# A nanobody against Sphingopyxis polyhydroxyalkanoic acid synthase

A helical phenylalanine is the landmark of this site on polyhydroxyalkanoic acid synthase from Sphingopyxis. Around it lie methionines, an isoleucine and a short strand, making a largely hydrophobic surface. All structures here are predicted, and each verdict on binding comes from computation on those models, not from measurement.

Target sequence, possibly a single domain: MPSVRIAHDLPRAEVRRRMAARADDLVKLIPGGLGRVEHRWEHEDRMDFVIHAMGHSIASTAMVEDAALVIDFDLPAGLGFVRPMIEGIIRQAGDKLLLEKR

Starting nanobody: EVQLVESGGGLVQPGGSLRLSCAASGRTFGYNVMGWYRQAPGKGRELVAGIASPGGNTGYADSVKGRFTISRDNAKNTLYLQMNSLRPEDTAVYYCAFLRFEISGDPGEGYDYWGQGTLVTVSS

Co-folded model of the target and the binder:
Amino acid sequence: MPSVRIAHDLPRAEVRRRMAARADDLVKLIPGGLGRVEHRWEHEDRMDFVIHAMGHSIASTAMVEDAALVIDFDLPAGLGFVRPMIEGIIRQAGDKLLLEKR
Amino acid sequence: EVQLVESGGGLVQPGGSLRLSCAASGRTFGYNVMGWYRQAPGKGRELVAGIASPGGNTGYADSVKGRFTISRDNAKNTLYLQMNSLRPEDTAVYYCAFLRFEISGDPGEGYDYWGQGTLVTVSS
């Protein structure tokens, strides 16, 4: 199961606050209005989300840990070729979310 | 702003070949997928082949694996689809697409770009 681990030195509550602030903006990142993002907190340190775009759905989870934010995701059959791109997007977004205040 | 112009469609007999071209203009940097979708009458658009950036990995629909080859000439900013062993089921309008993903927080306007489409007809 692929995952992206993004180190941080923030309190968990601050990571949760930043994630909640960005969750409402996720739909803005999907090309051309062709998709939607559904998200929910499963518990205080886990957000589950599904990205729907262009006839595909990507299920993902974000887990807040003491020293890292860990994002897992499942790609539909036939979309394996985008995996390195998606991992790069997640790392860049996570770094922007978590590390720029240092 | 990206503009995409397809060419190379036409009428071809089963078993024949065509090469589609998609000339891109504008900025194509960033995380993106550039590829070909097709739409047959009465059906939705489906991904035929794509190239992801960064990395350049390619993917193909099962129905075209082994027959179609996607490639990109970065110097000309042009995407190609080489279509061999064509079948009547390949008949469709083929669209070039550039799908940009952005984490900047900008409004969700216009991050995907599509060409006008080029018709491929495979018939005796």

Numbering runs sequentially along each chain and follows no antibody scheme. At the start, the binder's Val33, Leu47, Ala52 and Asn57 surround target Phe81, while its Tyr31, Phe101 and Ile103 lie against target Ile89. Binder Tyr37, Leu99 and Trp114 meet target Met54. Each mutant is built on the working design, the highest ranked up to that point, and compared with it.

## 1. Gly50Pro/Tyr111Phe

Gly50Pro/Tyr111Phe brings a large predicted loss and is set aside. Originally, CDR2's Gly50 grazes target Phe81, and CDR3's Tyr111 grazes target Pro31 and Gly32. The mutant cannot be placed reliably, so its contacts are unknown. Proline removes a backbone hydrogen-bond donor and may distort the base of CDR2.

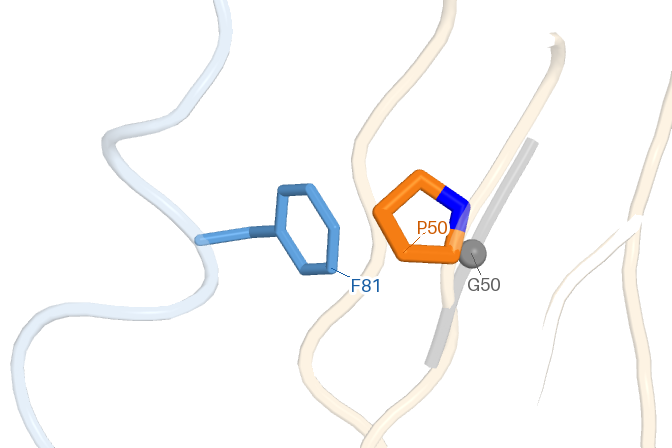
Gly50Pro beside target Phe81, with the mutant laid onto the earlier pose (old side chain gray, new one orange, target residues blue). Only one of the repeated predictions is pictured each time, with dashes for its possible hydrogen bonds; the text follows the consensus of the predictions, so the two can differ.

## 2. Gly59Ile/Arg100Thr

Gly59Ile/Arg100Thr ranks far lower and is dropped. CDR2's Gly59 starts at the edge of target Phe81, and CDR3's Arg100 at the edge of target Pro31. No dependable pose emerges afterward. Isoleucine may be too bulky here, though the lost arginine could also matter.

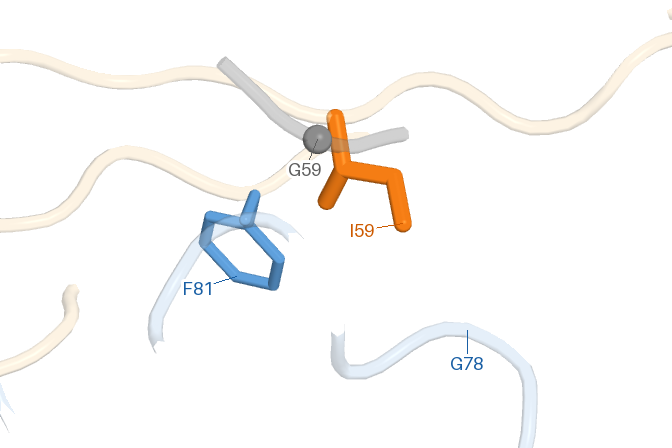
Gly59Ile near target Gly78 and Phe81.

## 3. Phe101Glu/Glu102Leu

With Phe101Glu/Glu102Leu, the modelled interaction gets much weaker, and neither replacement stays. In CDR3, Phe101 lies against target Pro31, Met85 and Ile89, whereas Glu102 only skims target Leu29. The mutant's placement is uncertain, but putting a carboxylate into that nonpolar patch is a likely cost.

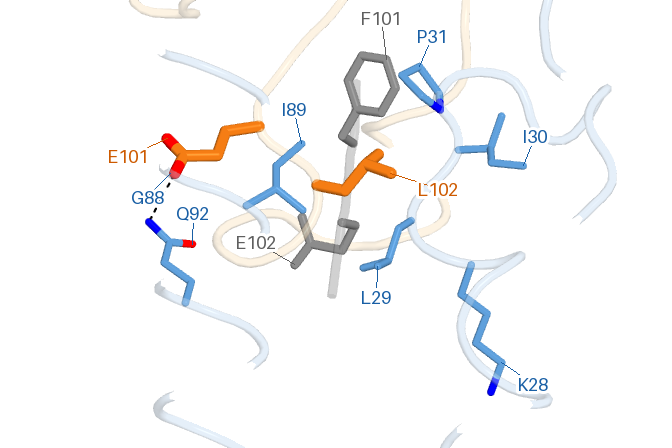
Phe101Glu/Glu102Leu with target Leu29, Pro31, Ile89 and their neighbours.

## 4. Tyr31Leu/Val33Tyr/Gly108Ile

Tyr31Leu/Val33Tyr/Gly108Ile is predicted to improve binding and becomes the working design. In CDR1, Leu31 keeps target Met85, Gly88 and Ile89 but gives up the hydrogen bond to Gln92. Tyr33 extends valine's coverage of target Phe81 and Met85 to Val82 and Met54.

In CDR3, Gly108 has no lasting contact, but Ile108 nestles among target Val27, Gln92, Ala93 and Lys96, and its backbone pairs with that of target Leu26 and Lys28. Binder Tyr37 also gains a hydrogen bond to target His56. Isoleucine favors an extended backbone and may help tie the loop to the strand, although the three replacements share the credit.

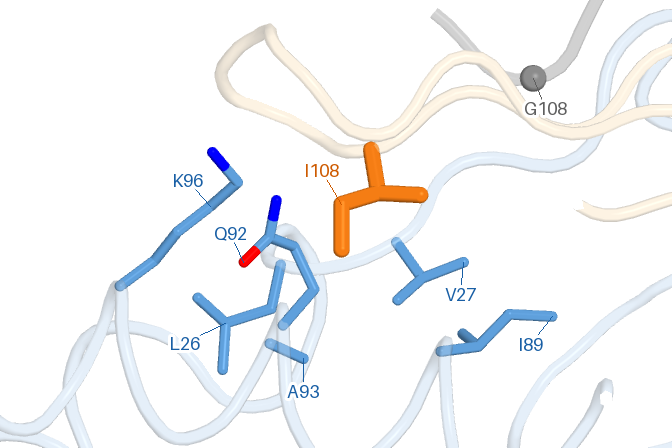
Gly108Ile among target Leu26, Val27, Ala93 and Lys96, with the old binder laid onto the new pose.

## 5. Leu31Phe/Tyr33Val/Glu109Arg

Leu31Phe/Tyr33Val/Glu109Arg ranks about level, so the working design stands. Binder Phe31 adds target Gln92 to leucine's contacts, while Val33 retains the helix but no longer reaches target Met54. In CDR3, Arg109 loses glutamate's contact with target Ile30. Added and lost contacts may roughly cancel.

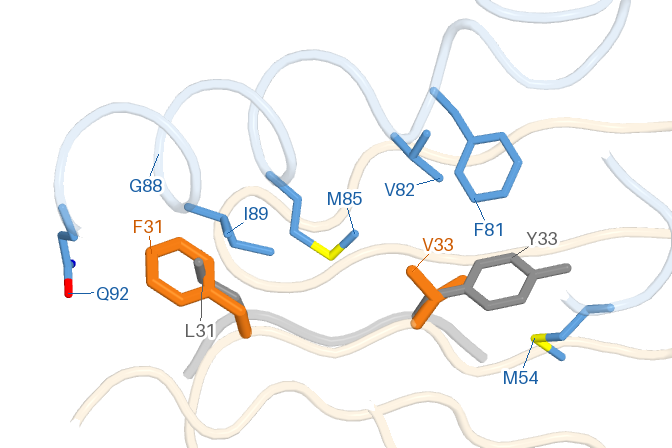
Leu31Phe/Tyr33Val with target Met54, Phe81, Met85 and Gln92.

## 6. Gly59Val/Ser104Glu

Gly59Val/Ser104Glu is computed to be strongly unfavorable and is discarded. Binder Val59 presses on target Gly78 and Phe81, which glycine only brushes. CDR3's Glu104, like serine, stays marginal to target Lys96, with no salt bridge. Binder Tyr33 loses target Met54 and binder Tyr37 its bond to target His56, suggesting that the added bulk nudges the nanobody out of register.

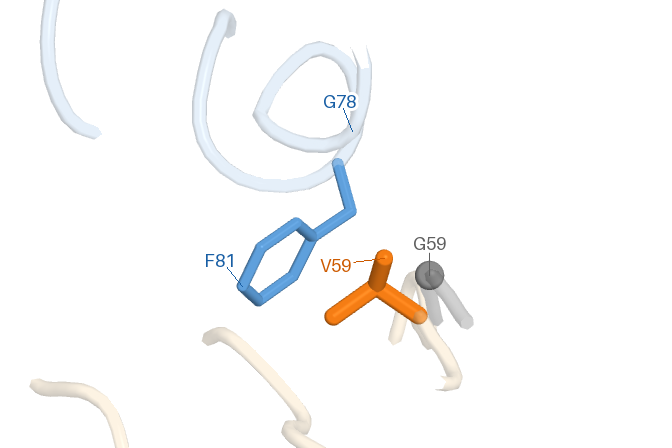
Gly59Val against target Gly78 and Phe81.

## 7. Glu102Asp/Asp112Glu

A predicted gain follows Glu102Asp/Asp112Glu, and both CDR3 replacements carry forward. Binder position 102 makes no stable contact in either form. Glu112 keeps aspartate's backbone pairing with target Ile30 and trades contact with target Leu34 for Met54. It also forms a salt bridge with target Arg36 and a hydrogen bond to the Met54 backbone. The extra methylene plausibly brings the carboxylate within reach of these partners.

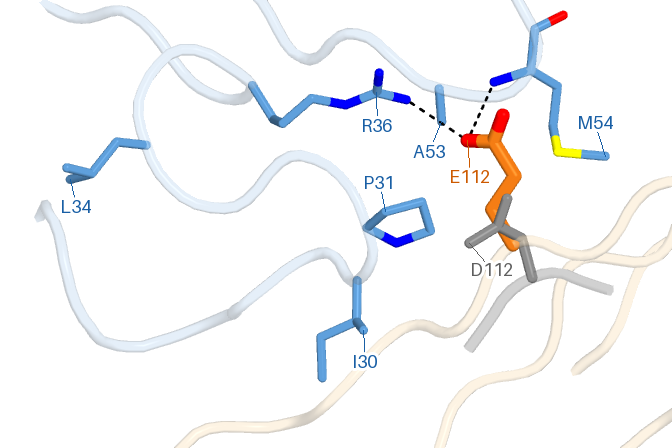
Asp112Glu with target Ile30, Leu34, Arg36 and Met54.

## 8. Ala52Ser/Pro54Ile

Ala52Ser/Pro54Ile is predicted to impair binding severely and is not kept. In CDR2, Ala52 rests on target Phe81, while Pro54 has no consistent partner. The model finds no trustworthy arrangement for the mutant. A hydroxyl may suit the aromatic surface poorly, or removing proline may loosen the turn.

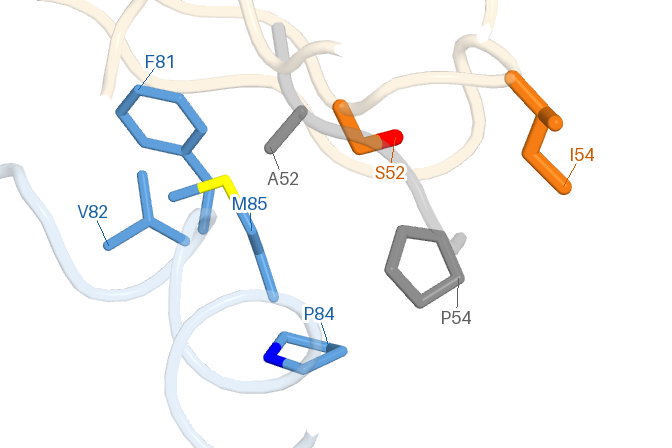
Ala52Ser/Pro54Ile near target Phe81, Val82, Pro84 and Met85, with the mutant laid onto the earlier pose.

## 9. Gly105Ala/Gly110Ser

Gly105Ala/Gly110Ser ranks lower, leaving the working design unchanged. Both CDR3 positions keep their backbone hydrogen bonds, 105 to target Lys96 and 110 to target Lys28 and Ile30. Nearby, however, binder Ile108 unpairs from target Leu26 and binder Glu112 from target Ile30. Alanine may restrict the loop's bend, or serine may be too polar for this face of the strand.

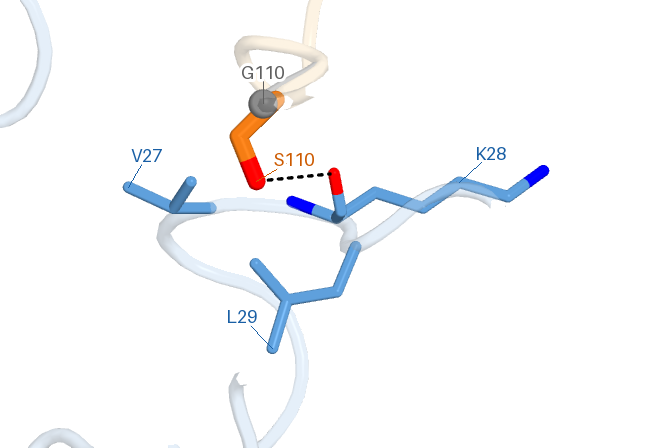
Gly110Ser beside target Val27, Lys28 and Leu29.

## 10. Glu109Arg/Gly110Val

The modelled interaction gets stronger with Glu109Arg/Gly110Val, which is adopted. Binder Glu109 only skims target Lys28, whereas Arg109 lies along target Ile30. Binder Val110 preserves the backbone bonds to target Lys28 and Ile30 and adds side-chain contact with Leu29. Being nonpolar and strand-favoring, valine probably fits where serine may not. Arginine's share is unclear, since it makes no lasting contact in mutant 5.

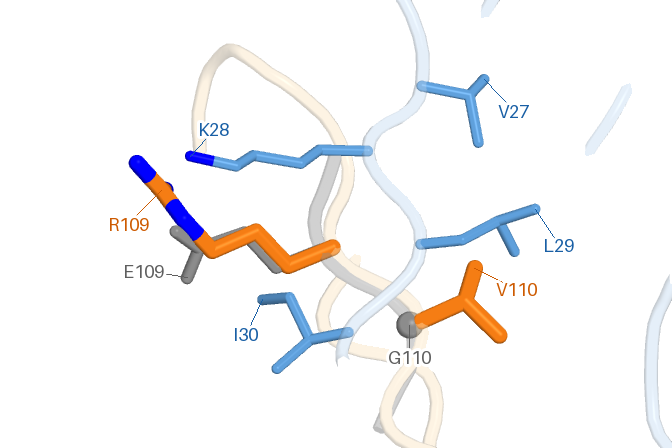
Glu109Arg/Gly110Val along target Val27, Lys28, Leu29 and Ile30.

## 11. Gly59Met/Ile103Val

Gly59Met/Ile103Val gives a steep predicted loss and is rejected. Binder Met59 makes fuller contact with target Phe81 than glycine does. CDR3's Val103 still meets target Ile89 and Gln92, but without the backbone hydrogen bond to Gln92. As in mutant 6, binder Tyr37 loses its bond to target His56, again hinting at crowding around position 59.

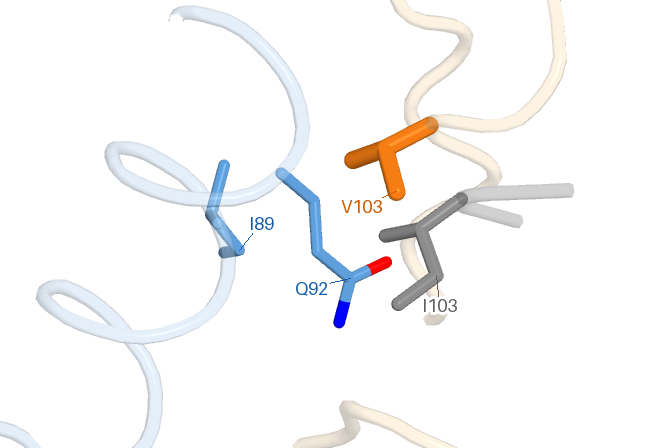
Ile103Val against target Ile89 and Gln92.

## 12. Ile108Gly/Arg109Gly

Ile108Gly/Arg109Gly is computed to be highly unfavorable and goes no further. Binder position 108 loses both its pairing with target Leu26 and Lys28 and its seat among target Val27, Gln92, Ala93 and Lys96. Position 109 leaves target Ile30, and the glycines merely graze the target near Asp25. Consecutive glycines bury little surface and probably make this segment too flexible.

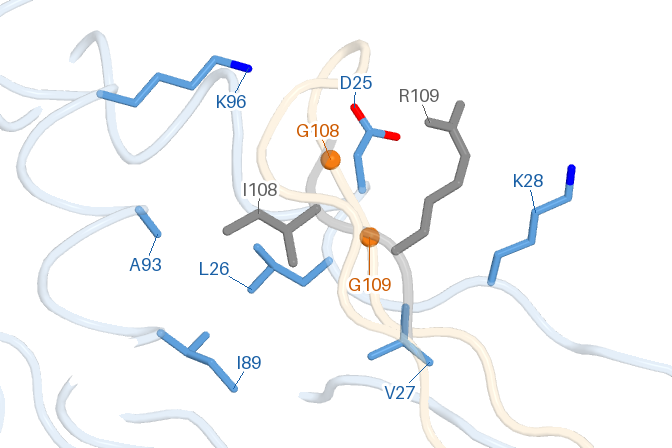
Ile108Gly/Arg109Gly near target Asp25, Val27, Lys28, Ala93 and Lys96.

## 13. Arg109Lys/Tyr111Val

Arg109Lys/Tyr111Val ranks much lower and is left behind. Binder Arg109 and Tyr111 both lie against target Ile30, and neither replacement holds a contact. The pose shifts, with binder Leu31 leaving target Met85 and Ile89. Because lysine preserves the charge, the loss more likely reflects the broad, flat groups that covered the target's isoleucine.

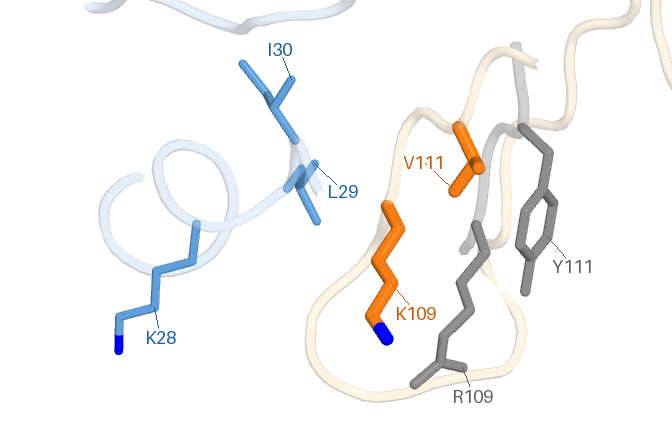
Arg109Lys/Tyr111Val beside target Lys28, Leu29 and Ile30.

## 14. Leu31Tyr/Pro107Thr

Leu31Tyr/Pro107Thr is computed to be favorable and takes over as the working design. The restored binder Tyr31 adds target Gly88 to leucine's contacts with Met85 and Ile89. In CDR3, Pro107 leans on target Leu26 and Lys28, whereas Thr107 hydrogen-bonds to target Arg22 and the Asp25 backbone. A small polar residue seems suited to this rim, though the tyrosine may contribute too.

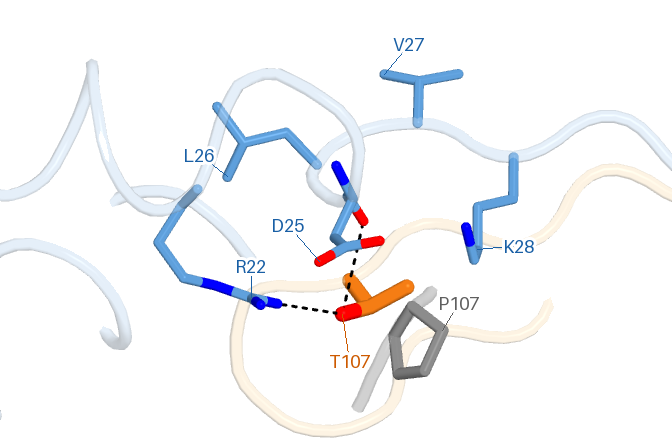
Pro107Thr with target Arg22, Asp25, Leu26 and Lys28.

## 15. Ile108Gly/Arg109Glu

Ile108Gly/Arg109Glu produces a large predicted loss and is not retained. Binder Gly108 gives up the backbone pairing and isoleucine's contacts with target Val27, Ile89 and Ala93. Binder Glu109 meets target Lys28 instead of Ile30, and binder Asp106 loses its salt bridge to target Arg22. Glutamate at 109 is tolerated in earlier working designs, so the missing isoleucine is the likelier cause.

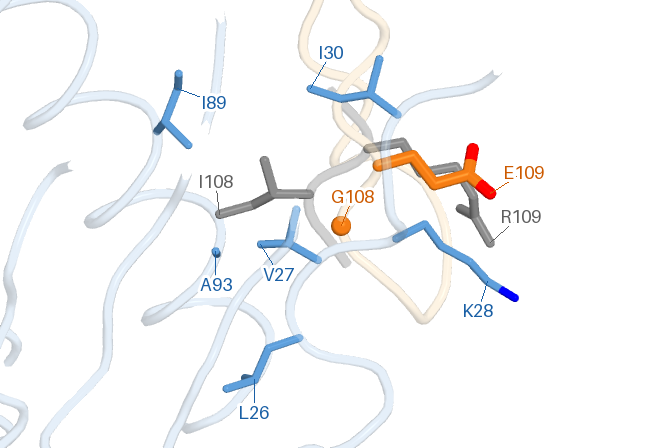
Ile108Gly/Arg109Glu with target Val27, Lys28, Ile30, Ile89 and Ala93.

## 16. Ile103Val/Ile108Gly

The modelled interaction weakens sharply with Ile103Val/Ile108Gly, and both isoleucines stay. Binder Val103 keeps target Gln92 and Ala93 but falls short of Ile89. Binder Gly108 only brushes target Leu26, and binder Asp106 lets go of target Leu26, Lys96 and Leu97. Trimming both side chains probably leaves the space between the target's strand and helix underfilled.

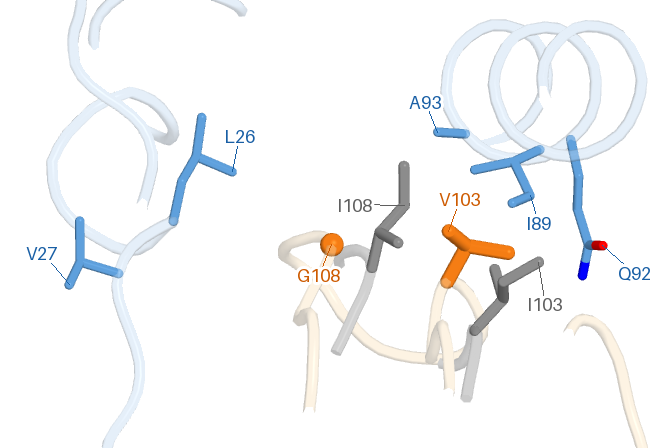
Ile103Val/Ile108Gly with target Val27, Ile89, Gln92 and Ala93.

## 17. Tyr31Phe/Tyr33Val

Tyr31Phe/Tyr33Val is predicted to impair binding greatly, so the tyrosines remain. Binder Phe31 holds target Met85 and Ile89 but not Gly88, while Val33 touches the same target residues as tyrosine: Phe81, Val82 and Met85. Farther off, binder Glu112 unpairs from target Ile30. These modest changes do not explain the size of the drop. The same CDR1 pair appears in the neutral mutant 5, so its effect may depend on context.

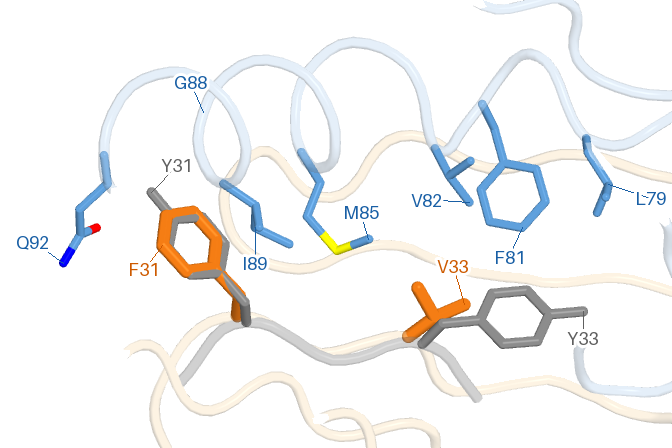
Tyr31Phe/Tyr33Val over target Phe81, Val82, Met85, Gly88 and Ile89.

## 18. Gly59Pro/Phe98Tyr/Thr107Val

Gly59Pro/Phe98Tyr/Thr107Val ranks far lower, and none of the replacements is kept. Binder Pro59 remains peripheral to target Phe81, as does CDR3 position 98 to target Met54. Binder Val107 resembles threonine in shape but lacks its hydroxyl, and the hydrogen bonds to target Arg22 and Asp25 disappear. Binder Ile108 also unpairs from target Leu26. The lost polar bonds are a plausible cause, as is backbone strain from proline.

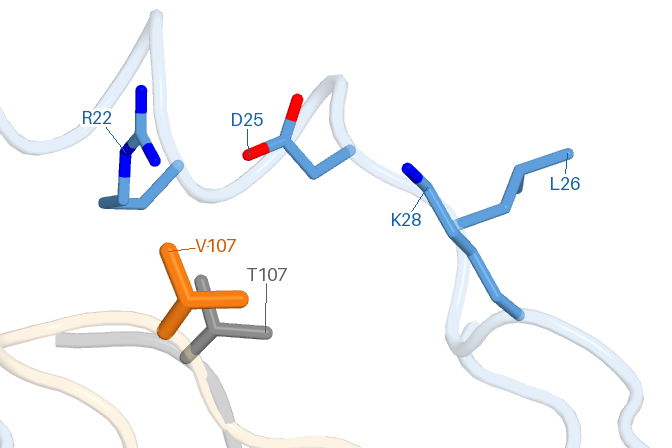
Thr107Val near target Arg22, Asp25, Leu26 and Lys28.

## The final design

The best design overall is mutant 14, which ranks far above the start and has a confidently predicted interface. It carries Val33Tyr/Glu102Asp/Pro107Thr/Gly108Ile/Glu109Arg/Gly110Val/Asp112Glu.

Final nanobody: EVQLVESGGGLVQPGGSLRLSCAASGRTFGYNYMGWYRQAPGKGRELVAGIASPGGNTGYADSVKGRFTISRDNAKNTLYLQMNSLRPEDTAVYYCAFLRFDISGDTIRVYEYWGQGTLVTVSS

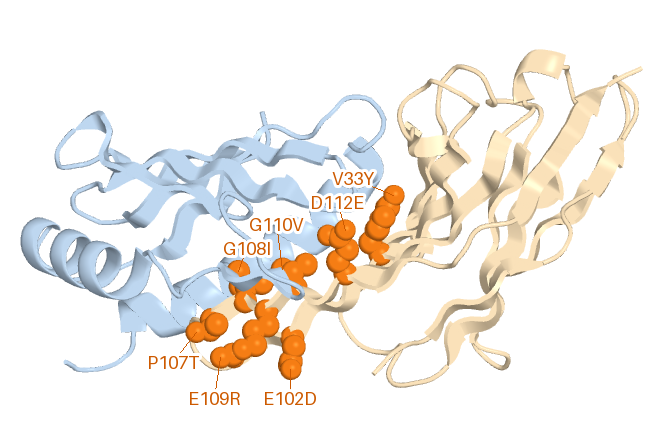
The whole final complex, with the target pale blue, the binder pale orange and side chains that differ from the start as orange spheres.

## What the predictions favor

The models favor a CDR3 whose backbone pairs with target Leu26, Lys28 and Ile30 through binder positions 108, 110 and 112. Branched nonpolar side chains suit this stretch, with Ile108 between target Val27, Ile89 and Ala93, and Val110 against target Leu29. Binder Arg109 and Tyr111 offer broad cover for target Ile30.

On the target's helical face, from Phe81 to Ala93, the preference is for aromatic and hydrophobic partners: binder Tyr31, Tyr33, Phe101 and Ile103, with a small Ala52. Binder Leu99 and Trp114 cover target Met54, and binder Tyr37 hydrogen-bonds to target His56. The target's arginines call for polar groups, namely binder Asp106 and Thr107 at Arg22 and the long-reaching Glu112 at Arg36.

Since every mutant combines replacements, individual preferences remain inferences. The clearest patterns to avoid are glycine at binder position 108 and larger residues in place of binder Gly59, each repeatedly accompanied by large predicted losses. The predictions also discourage charge at binder position 101, shortening at 103 or 111, polarity at 52 or 110, proline at 50 and loss of the hydroxyl at 107.